# Design review: a nanobody against a putative bacterial FAD-linked oxidoreductase

The target is a putative FAD-linked oxidoreductase from bacteria, and the sequence below may be only one domain of it. The binder is a nanobody of 119 residues, numbered sequentially along the chain. The structures and the outcomes here are all computed, and no experiment has yet checked any of them.

Target sequence: MQDRSLVSSLQTAVGRENVLTKKEDLICYSYDPTPNHHLPEAVVIPGNSDEVTQVMRLAYAAGVPVTPRGAGTNISGSSIPVQGGLVLAMHRFDRIIEIDTANLCAVVEAGVITAEFQSRVEALGLFYPPDPQALNMSTLGGNVATNAGGPRGFKYGVTRDYVLGFKMVLPDGRILTVGGKTVKNVTGYDLTKLFVGSEGTLGVFTELTLRLIPLPESKRTMLAVFDDILAAARSVSAVIAAKIIPTTLEYMDQEAMRLIESENA

Starting design: QVKLEESGGGLVQAGRSLRLSCAASEHLSSLLVMGWFRQAPGKERESVAVIAMSNGGTSYADSVKGRFTISRDNAKKTLYLQMNSLKPEDTAVYYCAALSDGYTEFDSWGQGTQVTVSS

A model of the two together, with the target as the first chain:
């Protein structure tokens, strides 16, 4: 079977304009700056779950690996695509399907940019606490696949704590739905916790149901300066013992502070 | 509906290893996902590890990452859980489970096998 047969089938599934094979287009979807990373054979840009299913079935039948991508950021170095595979770019999965303020949850497509989702729910008085390091470019699906944390993880937890459910297309094209919008007690098994952080090994997330909390009315920031690292470490224990739970807790030594001051001058 | 039967449980000293097996009544490739779950006395059942049948992709609970390995043998219709560096906290009844269609719950469960880790 020639590669052109697979490309033609992919074009039938998602439309010609959504299958990229030219080198200049493939480079735009290369997300690792190292010189030894290989270009994919094609980039496929599905618009809905049925198209993802068809792409996965075609790739599975052809024995071609598929690597899902959010909006341009490589979330994990351990998920680097193998040479000659397909990249499944999920950026057309960009709808916020529902923000349910009564039930404190949202249903979103996996390609939604995390920062944009956070801004949207904050405008409604709600809050999605997970704040991964690559916030501006990360997608909700990518954050779920890696169980992304960040500075807020200390108080609010990590991405896994906010996933109520998802839809996933498995590598052979079969669809898996886990959890959902309705509050279902975990009847002795919490399947979402194992799929969150799977880094693409189990399949491709297409839709997520995420927990929201009320937006905090205020925040307070404190800078505490200590003469030595042992005093700083003891202060963390003392804060926790006093039952003061900060949203974030950061440490900067004297060298880091001098560098920050020099750049701001 | 697939029938599942666990074996390989028992009493083991902390730091040692144990391998659980789960024999299935049908080919594993016909299933979507299989997994291991455990329930300690007085606690809720929790997920331990899952494997996607189509590509063998795996995911683990944080408490067992690096110590436990889920695997399968399609020819023997058997799912395995290799449990290394066992801790007393790993003491539980271990269940094998399978998901045969795309809905939200595992639809087949084994009877469970007891694992007891002594200090």
């Amino acid at each position: 079977m020639q590669d052109r047969s697979l490309v033609s089938s992919l074009q039938t599934a998602v439309g010609r304009e959504n299958v990229l094979t030219k080198k200049e287009d493939l480079i735009c979807y290369s997300y690792d700056p190292t010189p030894n990373h290989h270009l994919p054979e094609a980039v496929v840009i599905p618009g809905n779950s049925d198209e993802v299913t068809q792409v996965m079935r075609l790739a599975y039948a052809a024995g071609v690996p598929v690597t899902p991508r959010g909006a341009g950021t490589n979330i994990s170095g351990s998920s680097i695509p193998v040479q000659g595979g397909l990249v499944l770019a999920m950026h057309r999965f960009d709808r916020i399907i529902e923000i349910d303020t009564a039930n404190l949850c949202a249903v979103v497509e996996a390609g939604v940019i995390t920062a944009e989702f956070q801004s949207r729910v904050e405008a409604l008085g709600l809050f999605y606490p997970p704040d991964p390091q690559a916030l501006n470019m990360s997608t909700l699906g990518g954050n779920v696949a890696t169980n992304a944390g960040g500075p807020r993880g200390f108080k609010y937890g990590v991405t896994r704590d906010y996933v109520l459910g998802f839809k996933m297309v498995l590598p052979d094209g079969r669809i898996l739905t886990v959890g959902g919008k309705t509050v279902k007690n975990v009847t002795g098994y919490d399947l979402t916790k194992l799929f969150v952080g799977s880094e693409g090994t189990l399949g491709v997330f297409t839709e997520l149901t995420l927990r929201l909390i009320p937006l905090p009315e205020s925040k307070r920031t404190m800078l505490a300066v200590f003469d030595d690292i042992l005093a700083a470490a003891r202060s963390v224990s003392a804060v926790i013992a006093a039952k003061i739970i900060p949203t974030t807790l950061e440490y900067m030594d004297q060298e880091a502070m001098r560098l920050i001051e020099s750049e701001n001058a | 509906q697939v029938k599942l039967e666990e074996s390989g449980g028992g009493l083991v000293q902390a730091g040692r290893s144990l391998r659980l097996s789960c024999a299935a009544s049908e080919h594993l490739s016909s299933l979507l996902v299989m997994g291991w779950f455990r329930q300690a006395p007085g606690k809720e059942r929790e997920s331990v590890a899952v494997i996607a049948m189509s590509n063998g992709g795996t995911s683990y609970a944080d408490s067992v990452k690096g110590r436990f390995t889920i695997s399968r043998d399609n020819a023997k219709k058997t799912l395995y859980l290799q449990m290394n560096s066992l801790k007393p906290e790993d003491t539980a009844v271990y269940y094998c489970a399978a998901l045969s269609d795309g809905y939200t719950e595992f639809d087949s469960w084994g009877q469970g096998t007891q694992v007891t880790v002594s200090s």

In its modelled pose, the starting design lies across a strand region of the target (Leu170 to Val178), a nearby helix (Thr187 to Phe195) and the loops around them. In CDR1, Leu31 makes a backbone hydrogen bond to target Arg174, Leu32 rests against Leu170 and Arg174, and Val33 meets Phe195. In CDR2, Val50 contacts Leu194, while Ser54, Asn55, Thr58 and Ser59 supply hydrogen bonds to Tyr60, Thr201 and Leu194. In CDR3, Leu99 sits against Leu176, Phe106 against Leu191, and Gly102 pairs through its backbone with Thr177. Two framework residues also take part: Ser47 bonds to the backbone of Asp190 and touches Leu194, and Asp62 forms a salt bridge with Arg160.

1. The first mutant carries two replacements, Leu32→Phe in CDR1 and Glu105→Phe in CDR3. Leu32 lies against the target's Leu170 and Arg174, whereas Glu105 has no steady partner. The pair ranks worse than the starting design, which remains the template. The model no longer places the complex with confidence, so there are no new contacts to read. The added aromatic bulk may fit poorly, but the trial cannot say at which position.

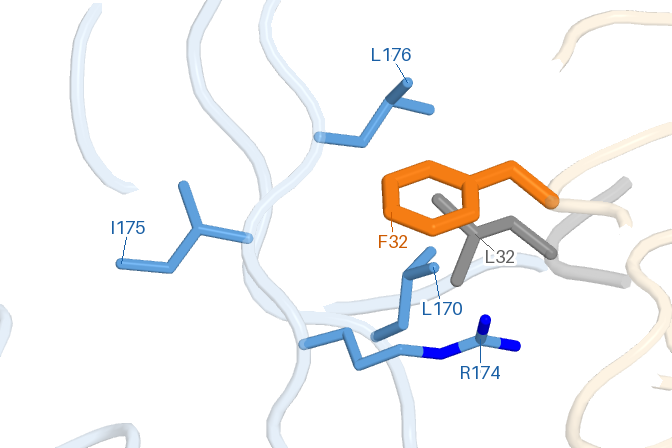
Leu32→Phe beside target residues Leu170, Arg174, Ile175 and Leu176, with the old side chain gray, the new one orange and the target blue. The close-ups each come from a single predicted structure, whose polar contacts are dashed; a bond that most other predictions lack is treated as absent in the text.

2. Gly57→Ala is a single replacement in CDR2, where the glycine lies at the edge of target residues Thr201 and Leu202 and makes only slight contact. This mutant comes out behind in the prediction, and the template is unchanged. Confidence in the pose is lost again. Alanine adds just one methyl group, so a likely reading is that this spot has little room or needs glycine's flexibility.

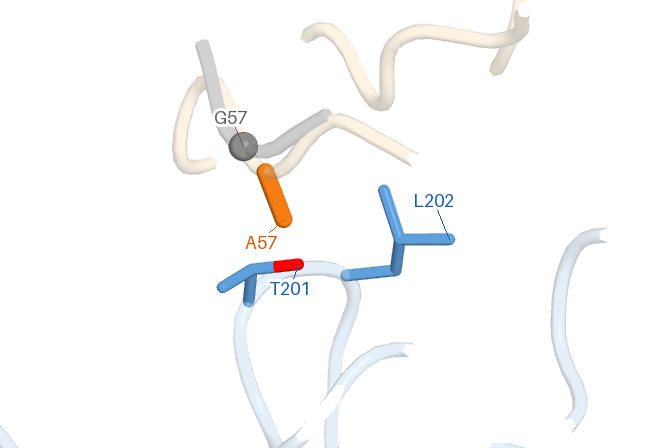
Gly57→Ala laid onto the earlier design's pose, near target residues Thr201 and Leu202.

3. Asp101→Glu lengthens an acidic CDR3 side chain that has no steady contact with the target. The mutant ranks far better and becomes the new template. Glu101 now just reaches target Arg174, and Leu32 gains contact with Leu176. The modelled bonds from Ser47 to Asp190, Asp62 to Arg160 and Gly102 to Thr177 disappear, so none of them seems essential to the predicted gain. The longer acid probably helps by bringing negative charge nearer to the positive arginine.

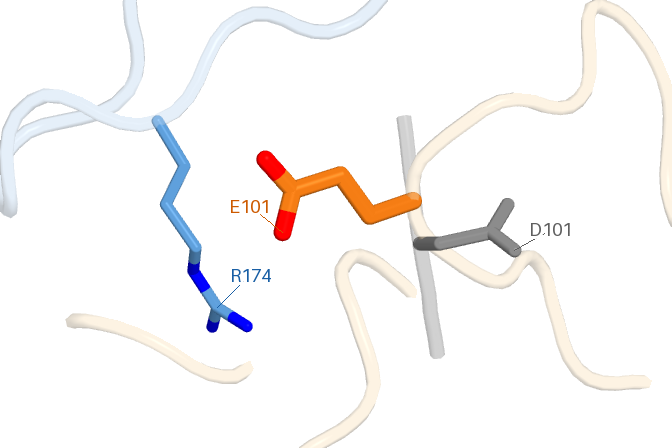
Asp101→Glu and the target's Arg174.

4. Next come Asn55→Phe in CDR2 and Glu101→Ala in CDR3. Asn55 touches target Pro171, and its side chain bonds to the backbone of Thr201; Glu101 grazes Arg174. Together the replacements are predicted to be strongly deleterious, and the template stays. The mutant has no reliable pose. One removes a polar side chain that bonds to the target and the other removes a negative charge near an arginine; either loss could matter, and the trial does not separate them.

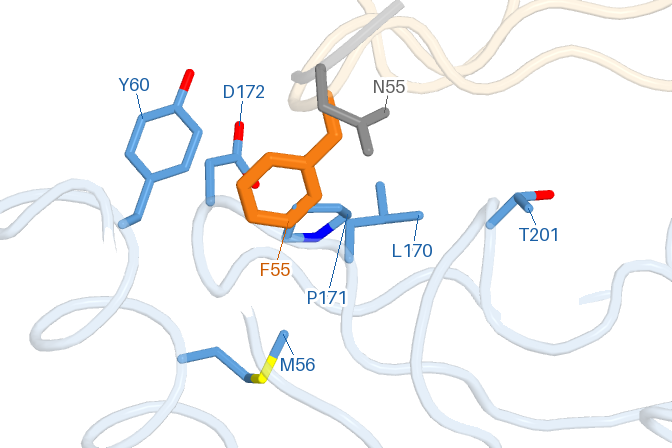
Asn55→Phe laid onto the earlier design's pose, near target residues Met56, Tyr60, Leu170, Pro171, Asp172 and Thr201.

5. Thr104→Lys and Glu105→Tyr change neighbors in CDR3. Thr104 sits against target Thr177 and pairs through its backbone with Gly179, while Glu105 comes only marginally near Lys184. The double mutant ranks worse, leaving the template as it was. Lys104 keeps its contact with Thr177 but the backbone pairing with Gly179 is gone, and Tyr105 now lies at the fringe of Asn185. Losing an acid near a lysine may contribute, though the two replacements cannot be told apart.

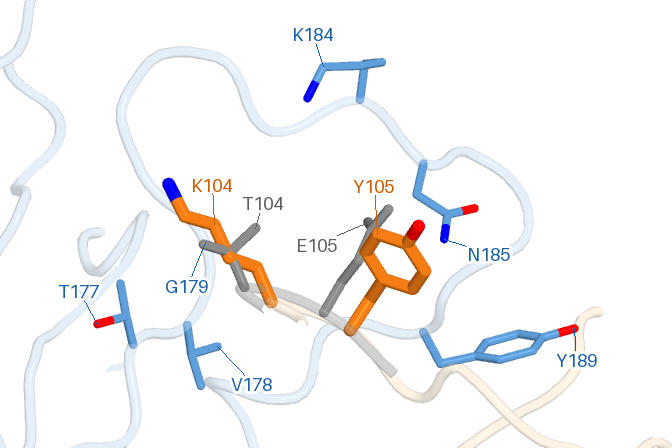
Thr104→Lys and Glu105→Tyr among target residues Thr177, Val178, Gly179, Lys184, Asn185 and Tyr189.

6. Leu32→Val trims a CDR1 side chain that touches target Leu170, Arg174 and Leu176, and Phe106→Tyr adds a hydroxyl to a CDR3 ring resting on Leu191. The prediction puts this mutant far behind, and the template holds. Val32 keeps only Leu170, Tyr106 still meets Leu191, and a backbone bond from Ser29 to Arg174 is lost. The shorter valine plausibly covers less of the nonpolar surface, but the tyrosine's share of the drop is unknown.

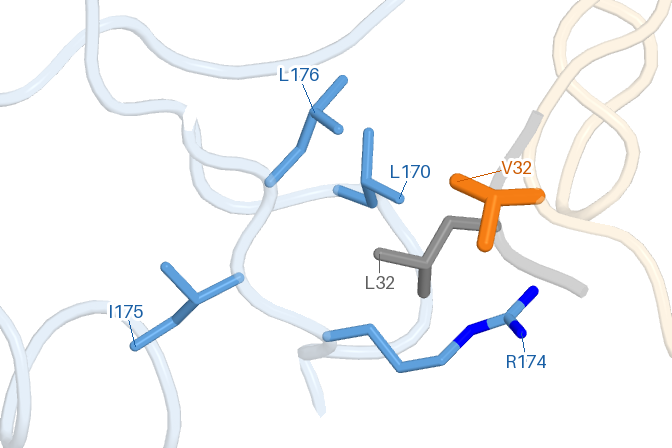
Leu32→Val near target residues Leu170, Arg174, Ile175 and Leu176.

7. Here the replacements are Leu31→Phe in CDR1 and Asp107→Asn in CDR3. Leu31 meets the target through its backbone, which bonds to Arg174, and Asp107 has no steady contact. The mutant ranks better, so both replacements enter the template. Phe31 makes the same backbone bond and Asn107 still has no steady partner. The listed contacts therefore do not explain the gain, nor show which replacement brings it.

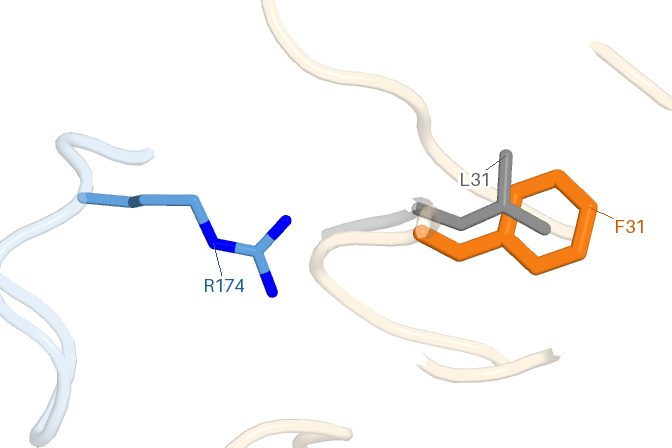
Leu31→Phe and the target's Arg174.

8. Phe31→Val returns to that CDR1 position, where the backbone bond to target Arg174 is the only listed contact. The replacement is predicted to be neutral, and the template keeps Phe31. Val31 retains the backbone bond, and Glu101 now forms a modelled salt bridge with Arg174, yet the ranking hardly moves. Since the bond comes from the backbone, the side chain here may matter little.

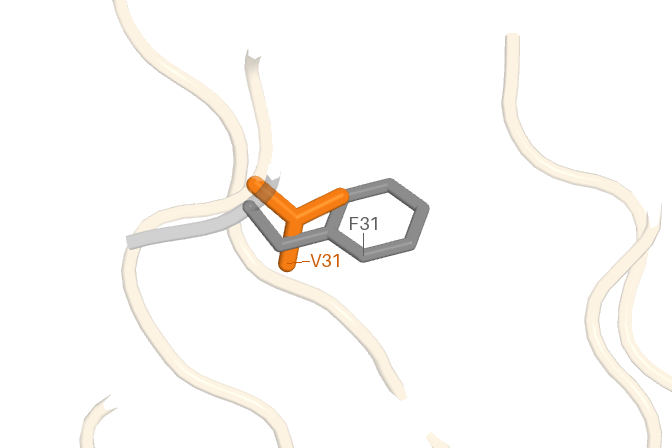
Phe31→Val, with no target residue close enough to be drawn.

9. Glu101→Arg reverses a charge in CDR3 at the edge of target Arg174, and Thr104→Val removes a hydroxyl from the residue that contacts Thr177 and pairs with the backbone of Gly179. This mutant ranks far worse; the template does not change. No trustworthy pose remains. Placing one arginine near another is a probable source of repulsion, although the valine may also contribute.

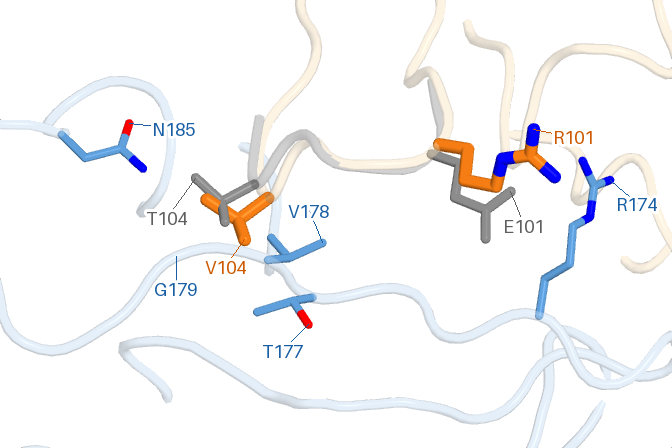
Thr104→Val and Glu101→Arg laid onto the earlier design's pose, near target residues Arg174, Thr177, Val178, Gly179 and Asn185.

10. Ser54→Arg puts a long, charged side chain into CDR2 in place of a small one. Ser54 bonds through its backbone to target Tyr60 and lies against Pro171 and Asp172. The result is predicted to be severely deleterious, and the template is kept. The model cannot settle on a pose. Arginine is probably too large for a place where serine already sits close to the target.

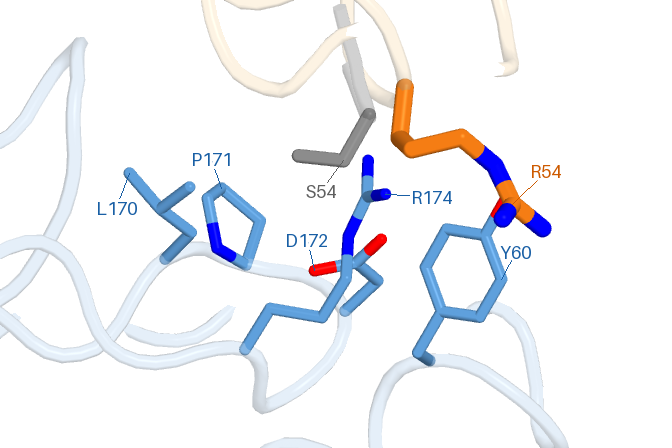
Ser54→Arg near target residues Tyr60, Leu170, Pro171, Asp172 and Arg174.

11. Val50→Phe in CDR2 and Phe106→Leu in CDR3 are tried together. Val50 contacts target Leu194, and Phe106 contacts Leu191. The mutant comes out behind, so the template stands. Phe50 does reach Phe195 as well as Leu194, and Leu106 still touches Leu191, but Val33 loses Leu176. The larger ring at 50 may disturb its surroundings, or the smaller side chain at 106 may fill less space; the pair leaves this open.

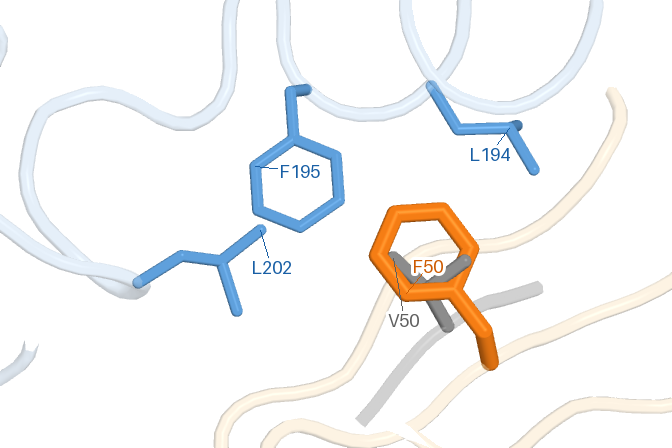
Val50→Phe near target residues Leu194, Phe195 and Leu202.

12. Glu101→Val takes the charge away from the CDR3 residue beside target Arg174 and changes nothing else. It ranks far worse, and Glu101 stays in the template. Val101 still grazes Arg174, while Val33 loses Leu176 and Thr104 loses its backbone bond with Gly179. Because this replacement stands alone, the drop belongs to position 101, and the missing negative charge is the likeliest reason.

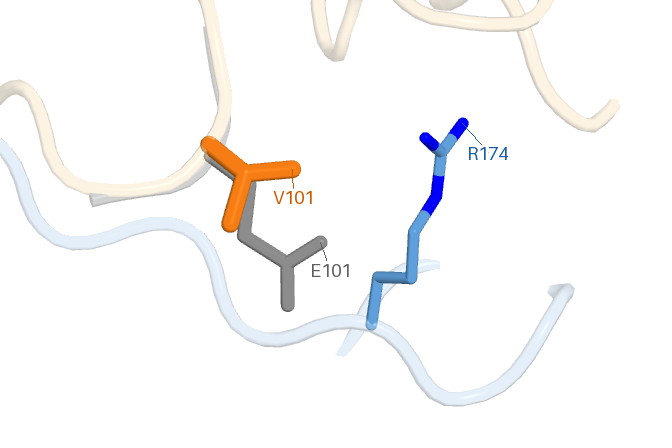
Glu101→Val and the target's Arg174.

13. Leu99→Trp and Thr104→Gln both enlarge CDR3 side chains. Leu99 lies on target Leu176; Thr104 touches Thr177 and pairs with the backbone of Gly179. The mutant is predicted to be deleterious, and the template is retained. Trp99 spreads over Leu176, Val178 and Leu191, and Glu101 settles more firmly on Arg174, but Gln104 has only a slight contact with Thr177 and no bond to Gly179. Wider contact at 99 does not rescue the pair, perhaps because the bulkier side chains strain the fit.

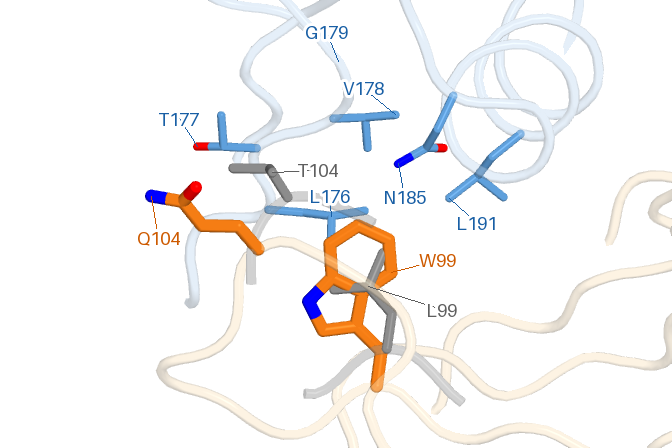
Leu99→Trp and Thr104→Gln among target residues Leu176, Thr177, Val178, Gly179, Asn185 and Leu191.

14. Ala52→Val and Met53→Thr are neighboring replacements in CDR2. Ala52 rests on target Leu202, and Met53 comes only marginally near Arg174. This mutant ranks better and becomes the template. Val52 now reaches Phe195 as well as Leu202, Thr53 remains marginal, and Glu101 sits more closely against Arg174. The larger nonpolar side chain at 52 suits these nonpolar neighbors, though the share owed to Thr53 is not isolated.

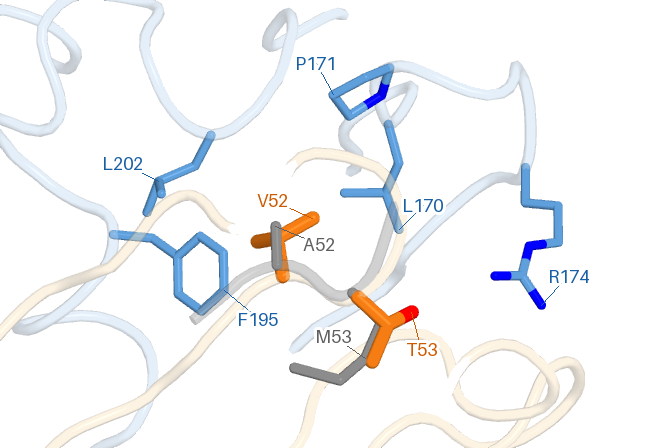
Ala52→Val and Met53→Thr near target residues Leu170, Pro171, Arg174, Phe195 and Leu202.

15. Val50→Gln exchanges a nonpolar CDR2 side chain, which lies against target Leu194, for a polar one. The mutant ranks far lower than the template, which keeps Val50. Gln50 touches both Leu194 and Phe195, so contact is not what is missing. The likely cost is putting a polar amide against nonpolar residues.

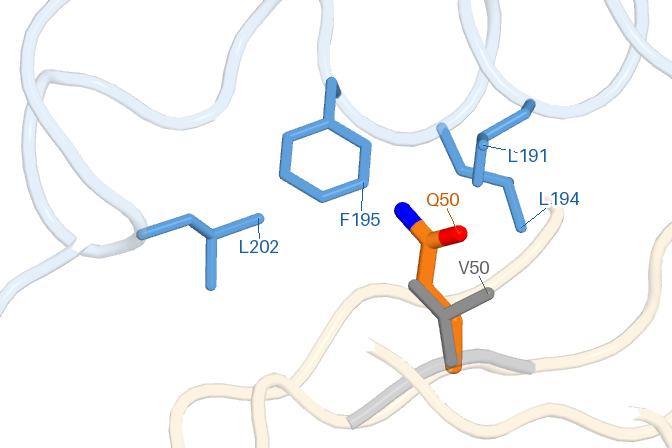
Val50→Gln near target residues Leu191, Leu194, Phe195 and Leu202.

The best design overall is the template from trial 14. It differs from the start by Leu31→Phe, Ala52→Val, Met53→Thr, Asp101→Glu and Asp107→Asn, ranks far better than the start, and has a confidently predicted interface.

Final design: QVKLEESGGGLVQAGRSLRLSCAASEHLSSFLVMGWFRQAPGKERESVAVIVTSNGGTSYADSVKGRFTISRDNAKKTLYLQMNSLKPEDTAVYYCAALSEGYTEFNSWGQGTQVTVSS

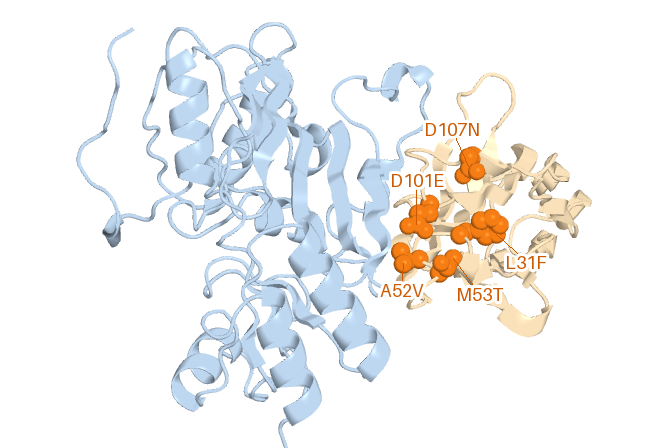
The whole final complex, with the target pale blue, the binder pale orange and the side chains that differ from the start shown as orange spheres.

What this target wants, as far as the predictions show, is a nonpolar core with one well-placed acid and a few small or polar residues around it. The acid is Glu101, beside target Arg174. Aspartate ranks far lower there, valine alone is strongly unfavorable, and alanine and arginine both fail in company with other replacements. The predictions favor keeping both the negative charge and the longer reach.

For the core, they favor medium-sized nonpolar side chains: Leu32 toward Leu170 and Leu176, Val50 toward Leu194, Val52 toward Phe195 and Leu202, and Leu99 toward Leu176. A polar residue at 50 is clearly disfavored. Changes at 32 and 99, and phenylalanine at 50, were tested only in pairs, so the case against them is weaker. Phe106, which meets Tyr189 and Leu191 in the final model, is best left alone on similarly shared evidence.

In CDR2, Gly57 and Ser54 should stay small, since each fails when enlarged on its own. Asn55, which bonds to the backbone of Thr201, is worth keeping, as is Thr104 on Thr177, though their replacements always came with others. Position 31 tolerates phenylalanine or valine, because its bond to Arg174 comes from the backbone. Above all, avoid judging a replacement by contact alone: Trp99, Phe50 and Gln50 all touch more of the target, yet each mutant carrying one ranks worse.